Interviewer: The target is a DUF3757 domain-containing protein from Pseudomonas: MRTLAHSLPLGTGLKATWVPLLLASLIACTTGTHLPNAIGMCPGVRSIEQVKQQEGYSYYAISPGGGWSGENPQAQEHYLKGLVFESAAILTVAQSPTRPEYHFVACDYVGPEPLAFLRLAKHFPDRPRAVGPNWTAQDYCEADSVEECQFTVLNPLP

The starting design is a 66-residue minibinder: MVREVRFRPEDGRLRATIETDDGTRTMRLPYDPDNEDASLAYARFLVEEEVGRELISDDKYRFERA

In silico complex, binder last:
């Protein structure tokens, strides 16, 4: 009793304190923070790139934020330079037996030729929210510029 | 579930009307009257992206000429 009680105070002091402090520091350093909600918009036409496919072209945009893609199997190479923004939509596809629900923004661009058309889509983990007066109650926005069809990106990743 | 998808030429475009259990959606899609089969094939692709392919049976598509 007497000798065991004397060694217990020595064993509890320094080593236990250091180990919890180090673990707390690592946890605090690795804890991420959620960024505030961000304003998103469709890509400007100048940021759209094309890739030749076996039929037509595929398209992508790096900004804003990357992850924009689409295709037109009927496209010719020159269609891209003639495209102008027409509309945006915020969409949810309901879950099915084989796939969970998902959300995306679709950005539609049109050109002068009858089949000069592009839809770029970007998927979001949470449904974006329409921002500004050009959006209908159905989350459709037709406007002359991408800045007139803004949306809030909820819980963006760093 | 998608109950019906109607395509109708209108003002140089193809109007898609998509009837679902939750309501009606519309799209304005590219249309070339000189290449109608390619136009309809691309229109189906775009509708499938919008609503989810597995939610549409092939027998739900209609083409209406005005």
């Amino acid at each position: 009793m007497r000798t065991l009680a004397h060694s217990l105070p020595l064993g509890t002091g320094l080593k236990a304190t250091w180990v919890p402090l180090l673990l707390a520091s690592l946890i605090a350093c690795t804890t991420g923070t959620h960024l505030p909600n961000a304003i998103g918009m469709c890509p400007g036409v100048r940021s759209i790139e094309q890739v030749k496919q076996q039929e037509g072209y595929s398209y992508y945009a790096i900004s804003p934020g990357g992850g924009w893609s689409g295709e037109n199997p009927q496209a010719q190479e020159h269609y891209l330079k003639g495209l102008v923004f027409e509309s945006a939509a915020i969409l949810t596809v309901a879950q099915s037996p084989t796939r969970p629900e998902y959300h995306f923004v679709a950005c539609d661009y049109v050109g002068p030729e009858p089949l000069a058309f592009l839809r770029l889509a970007k998927h979001f983990p949470d449904r974006p929210r329409a921002v500004g007066p050009n959006w209908t109650a159905q989350d459709y926005c037709e406007a002359d510029s991408v800045e007139e069809c803004q949306f809030t990106v909820l819980n963006p990743l760093p | 579930m998608v109950r019906e998808v109607r395509f109708r030429p209108e003002d140089g475009r193809l109007r898609a009307t998509i009837e679902t259990d939750d309501g009606t959606r519309t799209m304005r899609l590219p249309y070339d009257p000189d290449n109608e089969d390619a136009s309809l094939a691309y229109a189906r692709f775009l509708v499938e992206e919008e609503v989810g392919r597995e939610l549409i049976s092939d027998d739900k598509y209609r083409f209406e000429r005005a």

Where do they meet?

Designer: The binder's helix, strands and loops lie against target strands and loops around Glu71, Glu86, Leu115, Phe117 and Arg119. Residues numbered above 66 are the target's; substitutions are always in the binder. Nothing here has been made or measured, so structures and binding effects are all predictions. Each candidate is compared with the template, the best design so far.

Interviewer: Take glycine in place of Arg28, proline in place of Ala38 and asparagine in place of Glu50. Arg28, on a strand, pairs with Glu86. In the helix, Ala38 touches Gln74, while Glu50 meets Leu91 and pairs with Arg119. Do you estimate stronger, weaker or preserved binding?

Designer: Much weaker, by this estimate. Pro38 still touches Gln74, but both salt bridges vanish. That may explain it, though proline can also disturb a helix.

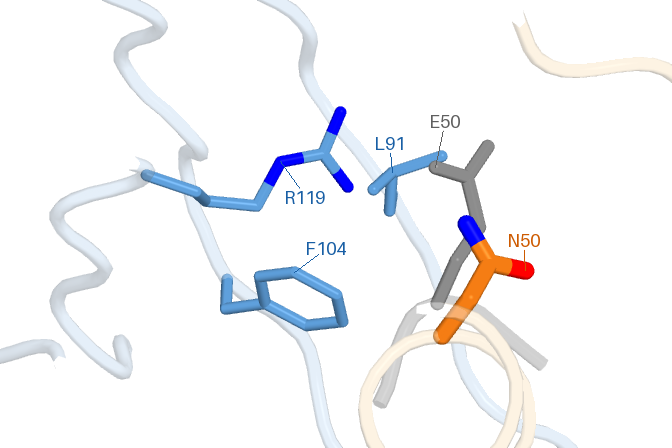
Asparagine in place of Glu50 near Leu91, Phe104 and Arg119, with the old side chain gray, the new orange and target residues blue. Only one of the repeated predictions is pictured each time, with dashes for its possible hydrogen bonds; the text goes by what most predictions agree on, which may be fewer bonds.

Interviewer: Helical Tyr42 hydrogen-bonds to Glu71's backbone and rests against Asn72, Pro73 and Phe117. Arginine in its place: keep or toss?

Designer: Toss; predicted binding falls sharply, and no reliable pose emerges. A flexible, charged chain probably cannot replace a flat ring against proline and phenylalanine.

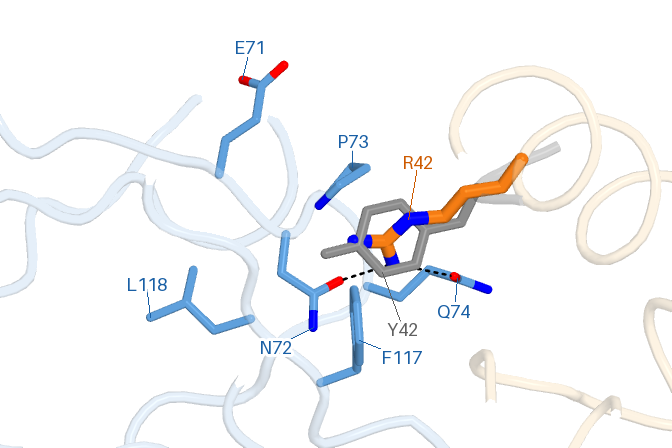
Arginine in place of Tyr42, with target Glu71, Pro73 and Phe117.

Interviewer: Classify valine in place of Thr24, methionine in place of Phe45 and glutamine in place of Glu49. Thr24, on a strand, has no lasting contact; in the helix, Phe45 touches Glu71 and Glu49 grazes Phe104.

Designer: Predicted binding increases, making this the template. Met45 reaches Pro73 as well as Glu71, Gln49 brushes Val93, Tyr102, Phe104 and Arg119, and Val24 makes no steady contact. Flexible methionine may fit better, but no substitution can be credited individually.

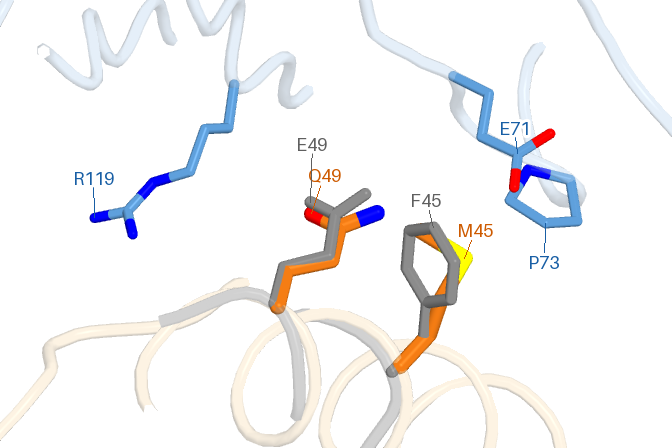
Methionine in place of Phe45 and glutamine in place of Glu49, with target Glu71, Pro73 and Arg119.

Interviewer: Loop residue Glu54 now hydrogen-bonds to Ser96 and pairs with Arg99. What is your estimate for serine in its place?

Designer: Binding is about preserved, by this estimate, and the template stays. Serine loses both contacts, suggesting they contribute little.

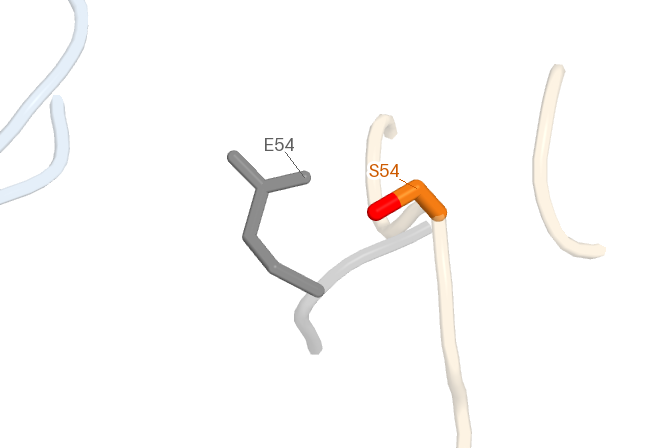
Serine in place of Glu54, with the old binder laid onto the new pose and no target residue close enough to draw.

Interviewer: Arg28 now pairs with Glu86 and Glu142, helical Ser39 grazes Leu115, and Glu54 meets Ser96 and Arg99. Glutamine in place of Arg28, arginine in place of Ser39 and leucine in place of Glu54: keep or toss?

Designer: Toss; modelled binding is far worse, with the pose uncertain. Losing the positive charge beside those glutamates is one plausible cause.

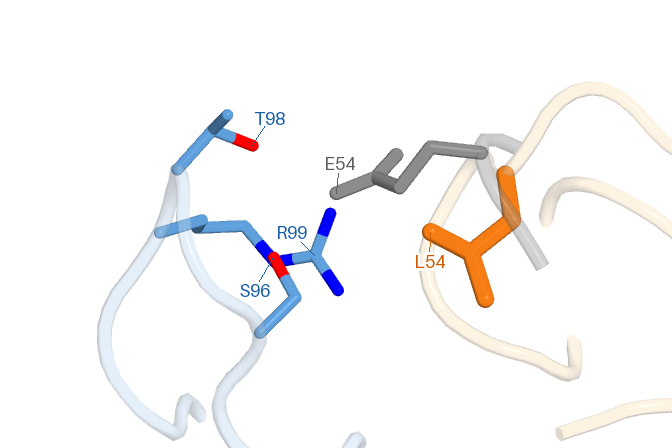
Leucine in place of Glu54, laid onto the earlier pose, with target Ser96, Thr98 and Arg99.

Interviewer: Classify glycine in place of Arg25, glutamine in place of Tyr42 and lysine in place of Glu54. Strand residue Arg25 skims Leu91 and Thr92, Tyr42 now also bonds to Phe117's backbone, and Glu54 pairs with Arg99.

Designer: Greatly decreased, in the prediction, with no dependable placement. Losing the ring is suspect, though lysine could also repel Arg99.

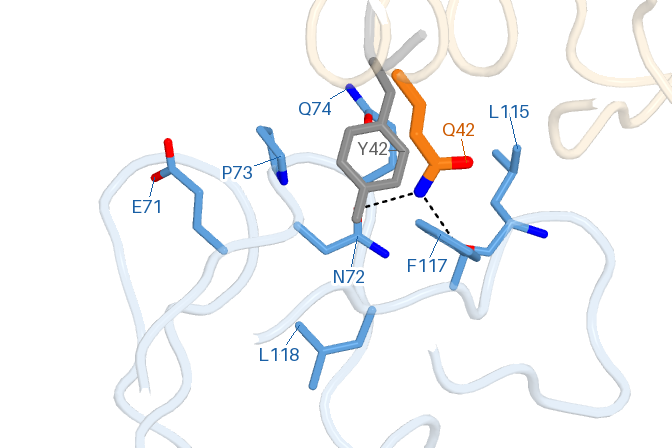
Glutamine in place of Tyr42, with target Glu71, Pro73 and Phe117.

Interviewer: Would tryptophan in place of Tyr42, with its ring contacts and backbone bonds, strengthen, weaken or preserve binding?

Designer: Weaken it greatly, by this estimate. Tryptophan touches Asn72 and Phe117 but loses Pro73 and the hydrogen bonds. The binder shifts: Arg13 trades Glu86 for Gly111's backbone and Gln49 bonds to Arg119, while Arg28 leaves Glu142 and Asp32 leaves Pro114. The larger ring apparently fits poorly.

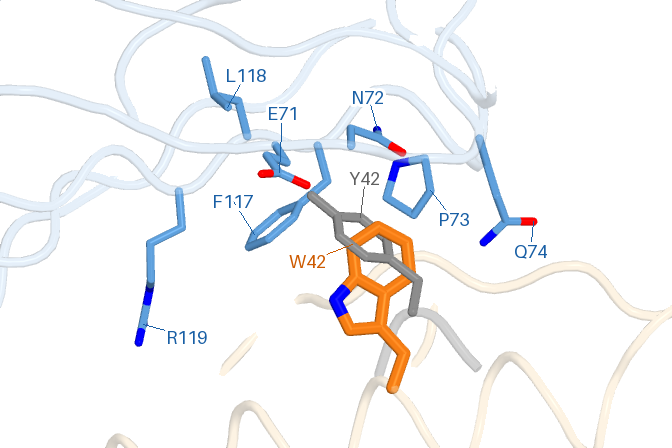
Tryptophan in place of Tyr42, with target Asn72, Pro73 and Phe117.

Interviewer: Try leucine in place of Ala38, methionine in place of Tyr42 and aspartate in place of Glu50, which face Gln74, the Pro73–Phe117 patch and Arg119 respectively. Keep or toss?

Designer: Toss; computed binding drops steeply. Leu38 and Asp50 retain their predecessors' contacts, but Met42 touches only Phe117, and Met45 loses Glu71. That points toward the missing tyrosine without isolating it.

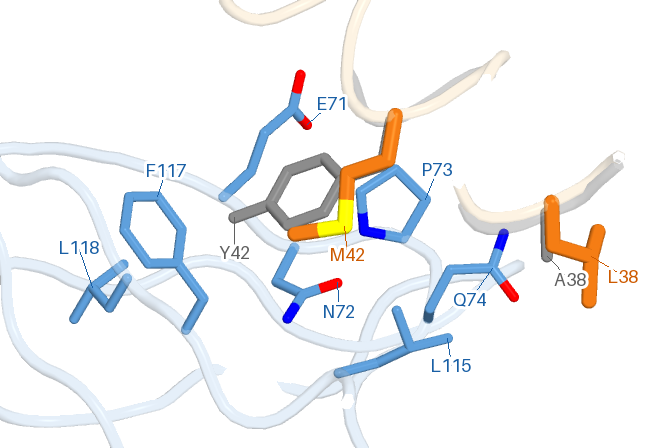
Methionine in place of Tyr42 and leucine in place of Ala38, with target Pro73, Gln74 and Phe117.

Interviewer: Strand residue Arg13 pairs with Glu86, loop residue Tyr31 brushes Pro114 and Leu115, and Tyr42 bonds to the target's backbone. Classify asparagine in place of both Arg13 and Tyr31, with histidine in place of Tyr42.

Designer: Predicted binding is much decreased, and the pose is unresolved. Histidine may be too short for tyrosine's bonds, and asparagine cannot form Arg13's salt bridge.

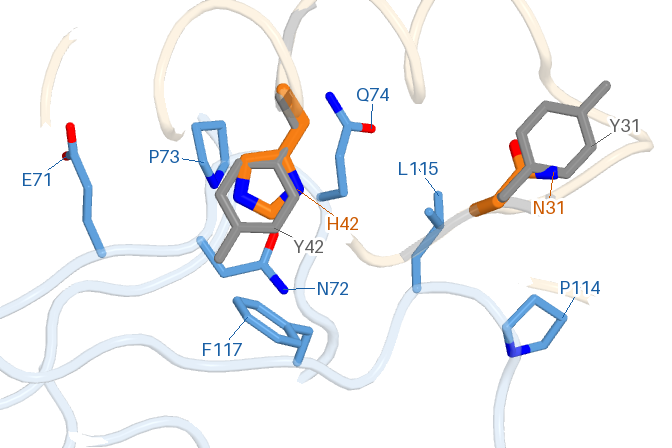
Histidine in place of Tyr42 and asparagine in place of Tyr31, laid onto the earlier pose, with target Pro73, Pro114, Leu115 and Phe117.

Interviewer: Loop residue Pro30 sits against Leu115 and Phe117. Your estimate for aspartate in its place?

Designer: Far weaker binding, by this estimate, without a trustworthy pose. Burying a charge against these nonpolar side chains is probably costly.

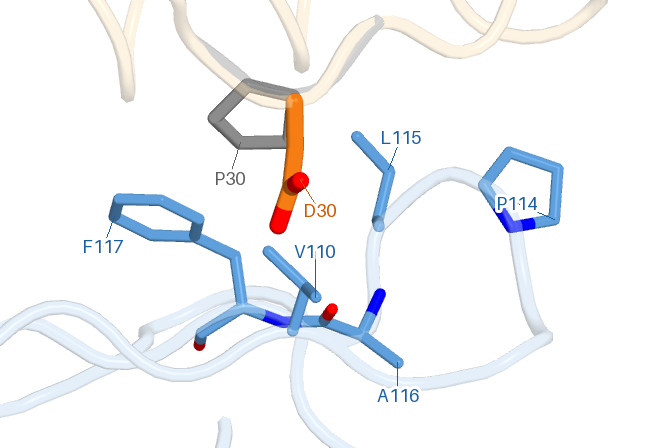
Aspartate in place of Pro30, laid onto the earlier pose, with target Leu115 and Phe117.

Interviewer: Leu55, in a loop, has no lasting contact. Histidine in its place: keep or toss?

Designer: Keep; predicted binding improves, and this becomes the template. His55 nestles against Ala94 and hydrogen-bonds to its backbone, which leucine's side chain cannot do. That likely helps. Gln49 also settles against Arg119, and Glu54 against Ser96, although Glu54 loses its salt bridge with Arg99.

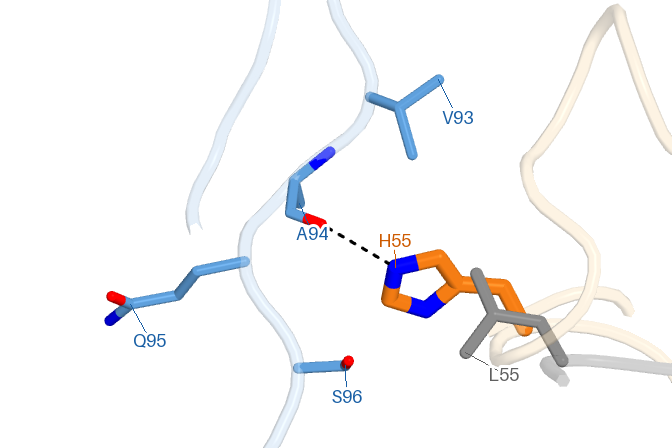
Histidine in place of Leu55, with target Val93, Ala94, Gln95 and Ser96.

Interviewer: Classify lysine in place of Pro30, arginine in place of Tyr42 and tyrosine in place of helical Leu46. All the old residues touch Phe117.

Designer: Sharply decreased, as modelled, with no convincing pose. Arg42 has that effect alone, so this says little about the others.

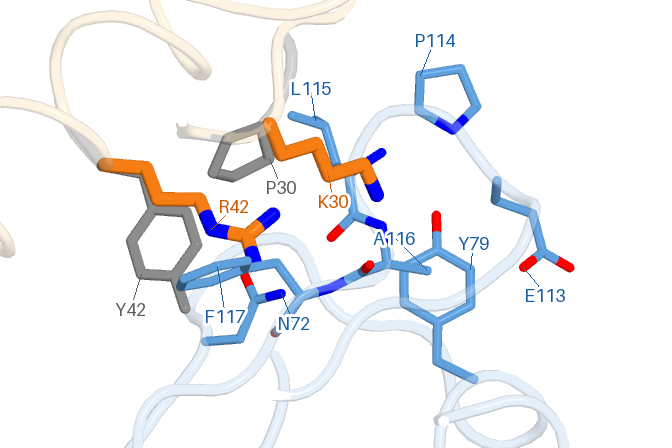
Arginine in place of Tyr42 and lysine in place of Pro30, laid onto the earlier pose, with target Asn72, Leu115 and Phe117.

Interviewer: What do you expect from lysine in place of Arg28, the partner of Glu86 and Glu142?

Designer: Roughly preserved binding, by this estimate, so the template stands. Lysine pairs only with Glu142, and retaining the charge seems sufficient.

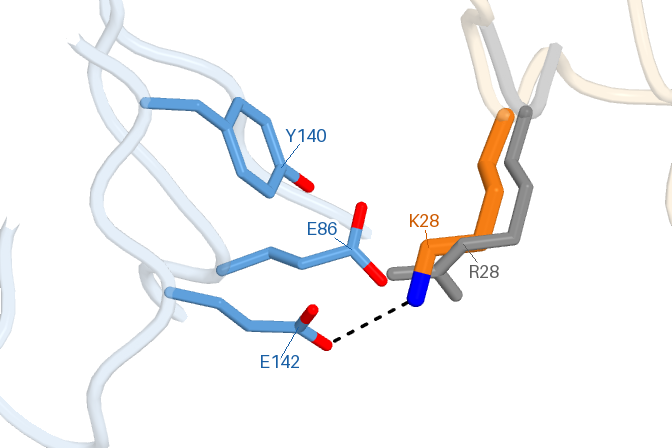
Lysine in place of Arg28, with target Glu86, Tyr140 and Glu142.

Interviewer: Tyr61, on a strand, makes no steady contact. Phenylalanine in its place: keep or toss?

Designer: Either; predicted binding is essentially unaffected, so Tyr61 stays. Phenylalanine also sits clear of the target, and Gln49 loses Arg119 at no evident cost.

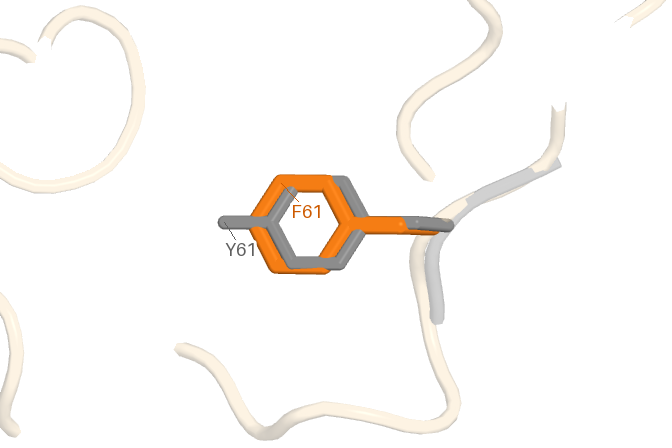
Phenylalanine in place of Tyr61, with no target residue close enough to draw.

Interviewer: Classify leucine in place of Pro30, serine in place of Ala38 and glutamine in place of Glu50. The originals meet Leu115 and Phe117, Gln74, and Leu91 and Arg119, respectively.

Designer: Strongly decreased, by prediction, with the placement in doubt. Leucine may crowd the patch, or the missing charge opposite Arg119 may matter.

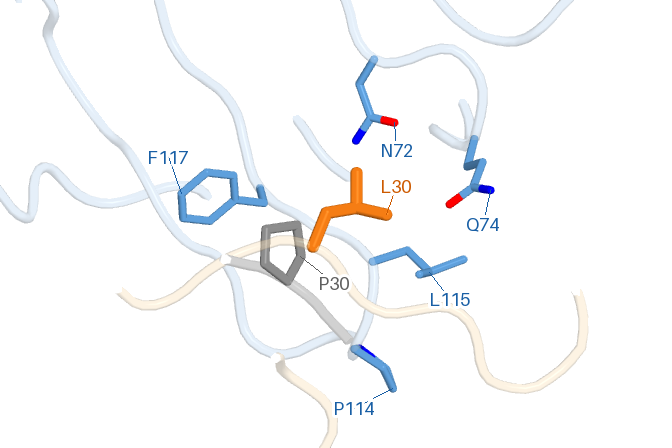
Leucine in place of Pro30, with target Pro114, Leu115 and Phe117.

Interviewer: And your estimate for valine in place of Pro30, against Leu115 and Phe117?

Designer: About preserved, by this estimate; the template keeps proline. Valine holds both contacts, and binder Leu29 reaches Phe117. A compact nonpolar side chain appears adequate.

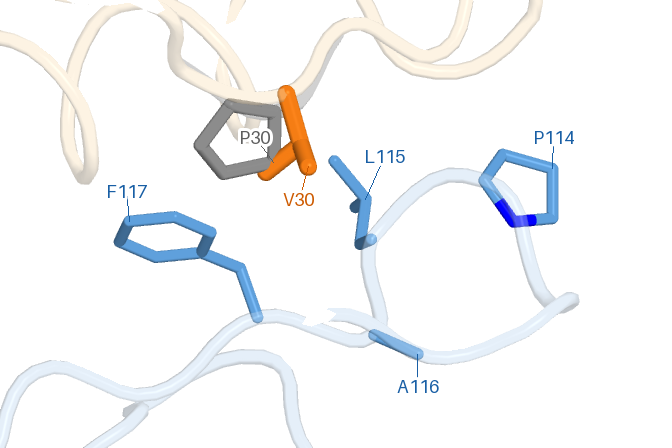
Valine in place of Pro30, with target Leu115 and Phe117.

Interviewer: Loop residue Ser57 has no stable contact. Threonine in its place: keep or toss?

Designer: Either; computed binding hardly moves, so serine stays. Glu54 comes to touch Arg99, but threonine gains no contact itself, probably explaining the indifference.

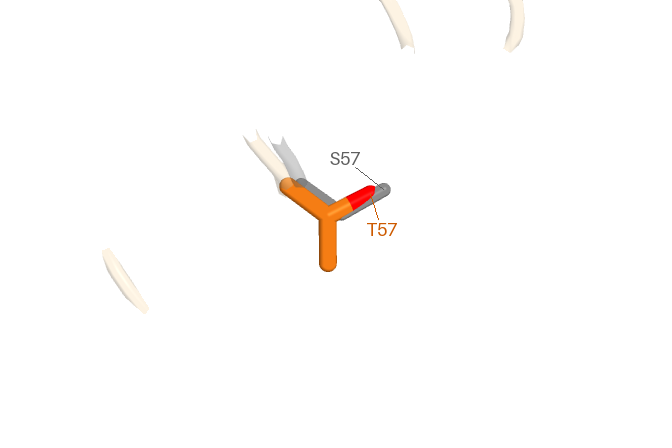
Threonine in place of Ser57, with no target residue close enough to draw.

Interviewer: Which design comes out best?

Designer: The template carrying Val24, Met45, Gln49 and His55, predicted with a confident interface to bind far better than the start: MVREVRFRPEDGRLRATIETDDGVRTMRLPYDPDNEDASLAYARMLVEQEVGREHISDDKYRFERA

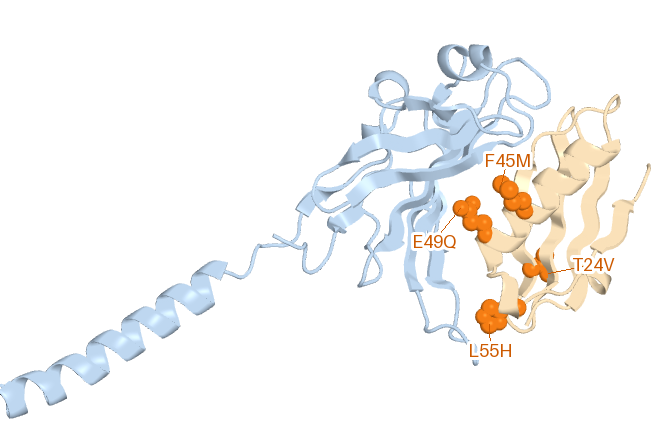
The final complex, with the target pale blue, the binder pale orange and side chains differing from the start as orange spheres.

Interviewer: So what does this target want from a binder?

Designer: The predictions favor tyrosine at 42, lying against Pro73 and Phe117 and bonding to Glu71's backbone, with a compact nonpolar residue at 30 against Leu115 and Phe117. They favor histidine at 55 for Ala94's backbone, and Met45 and Gln49 as introduced together with Val24. Positive residues at 13 and 28 complement Glu86 and Glu142, and an acid at 50 complements Arg119, though those charges are only ever removed alongside other substitutions. Positions 54, 57 and 61 look more forgiving. The predictions advise against replacing Tyr42, even with a larger ring, or putting a charge such as aspartate at 30.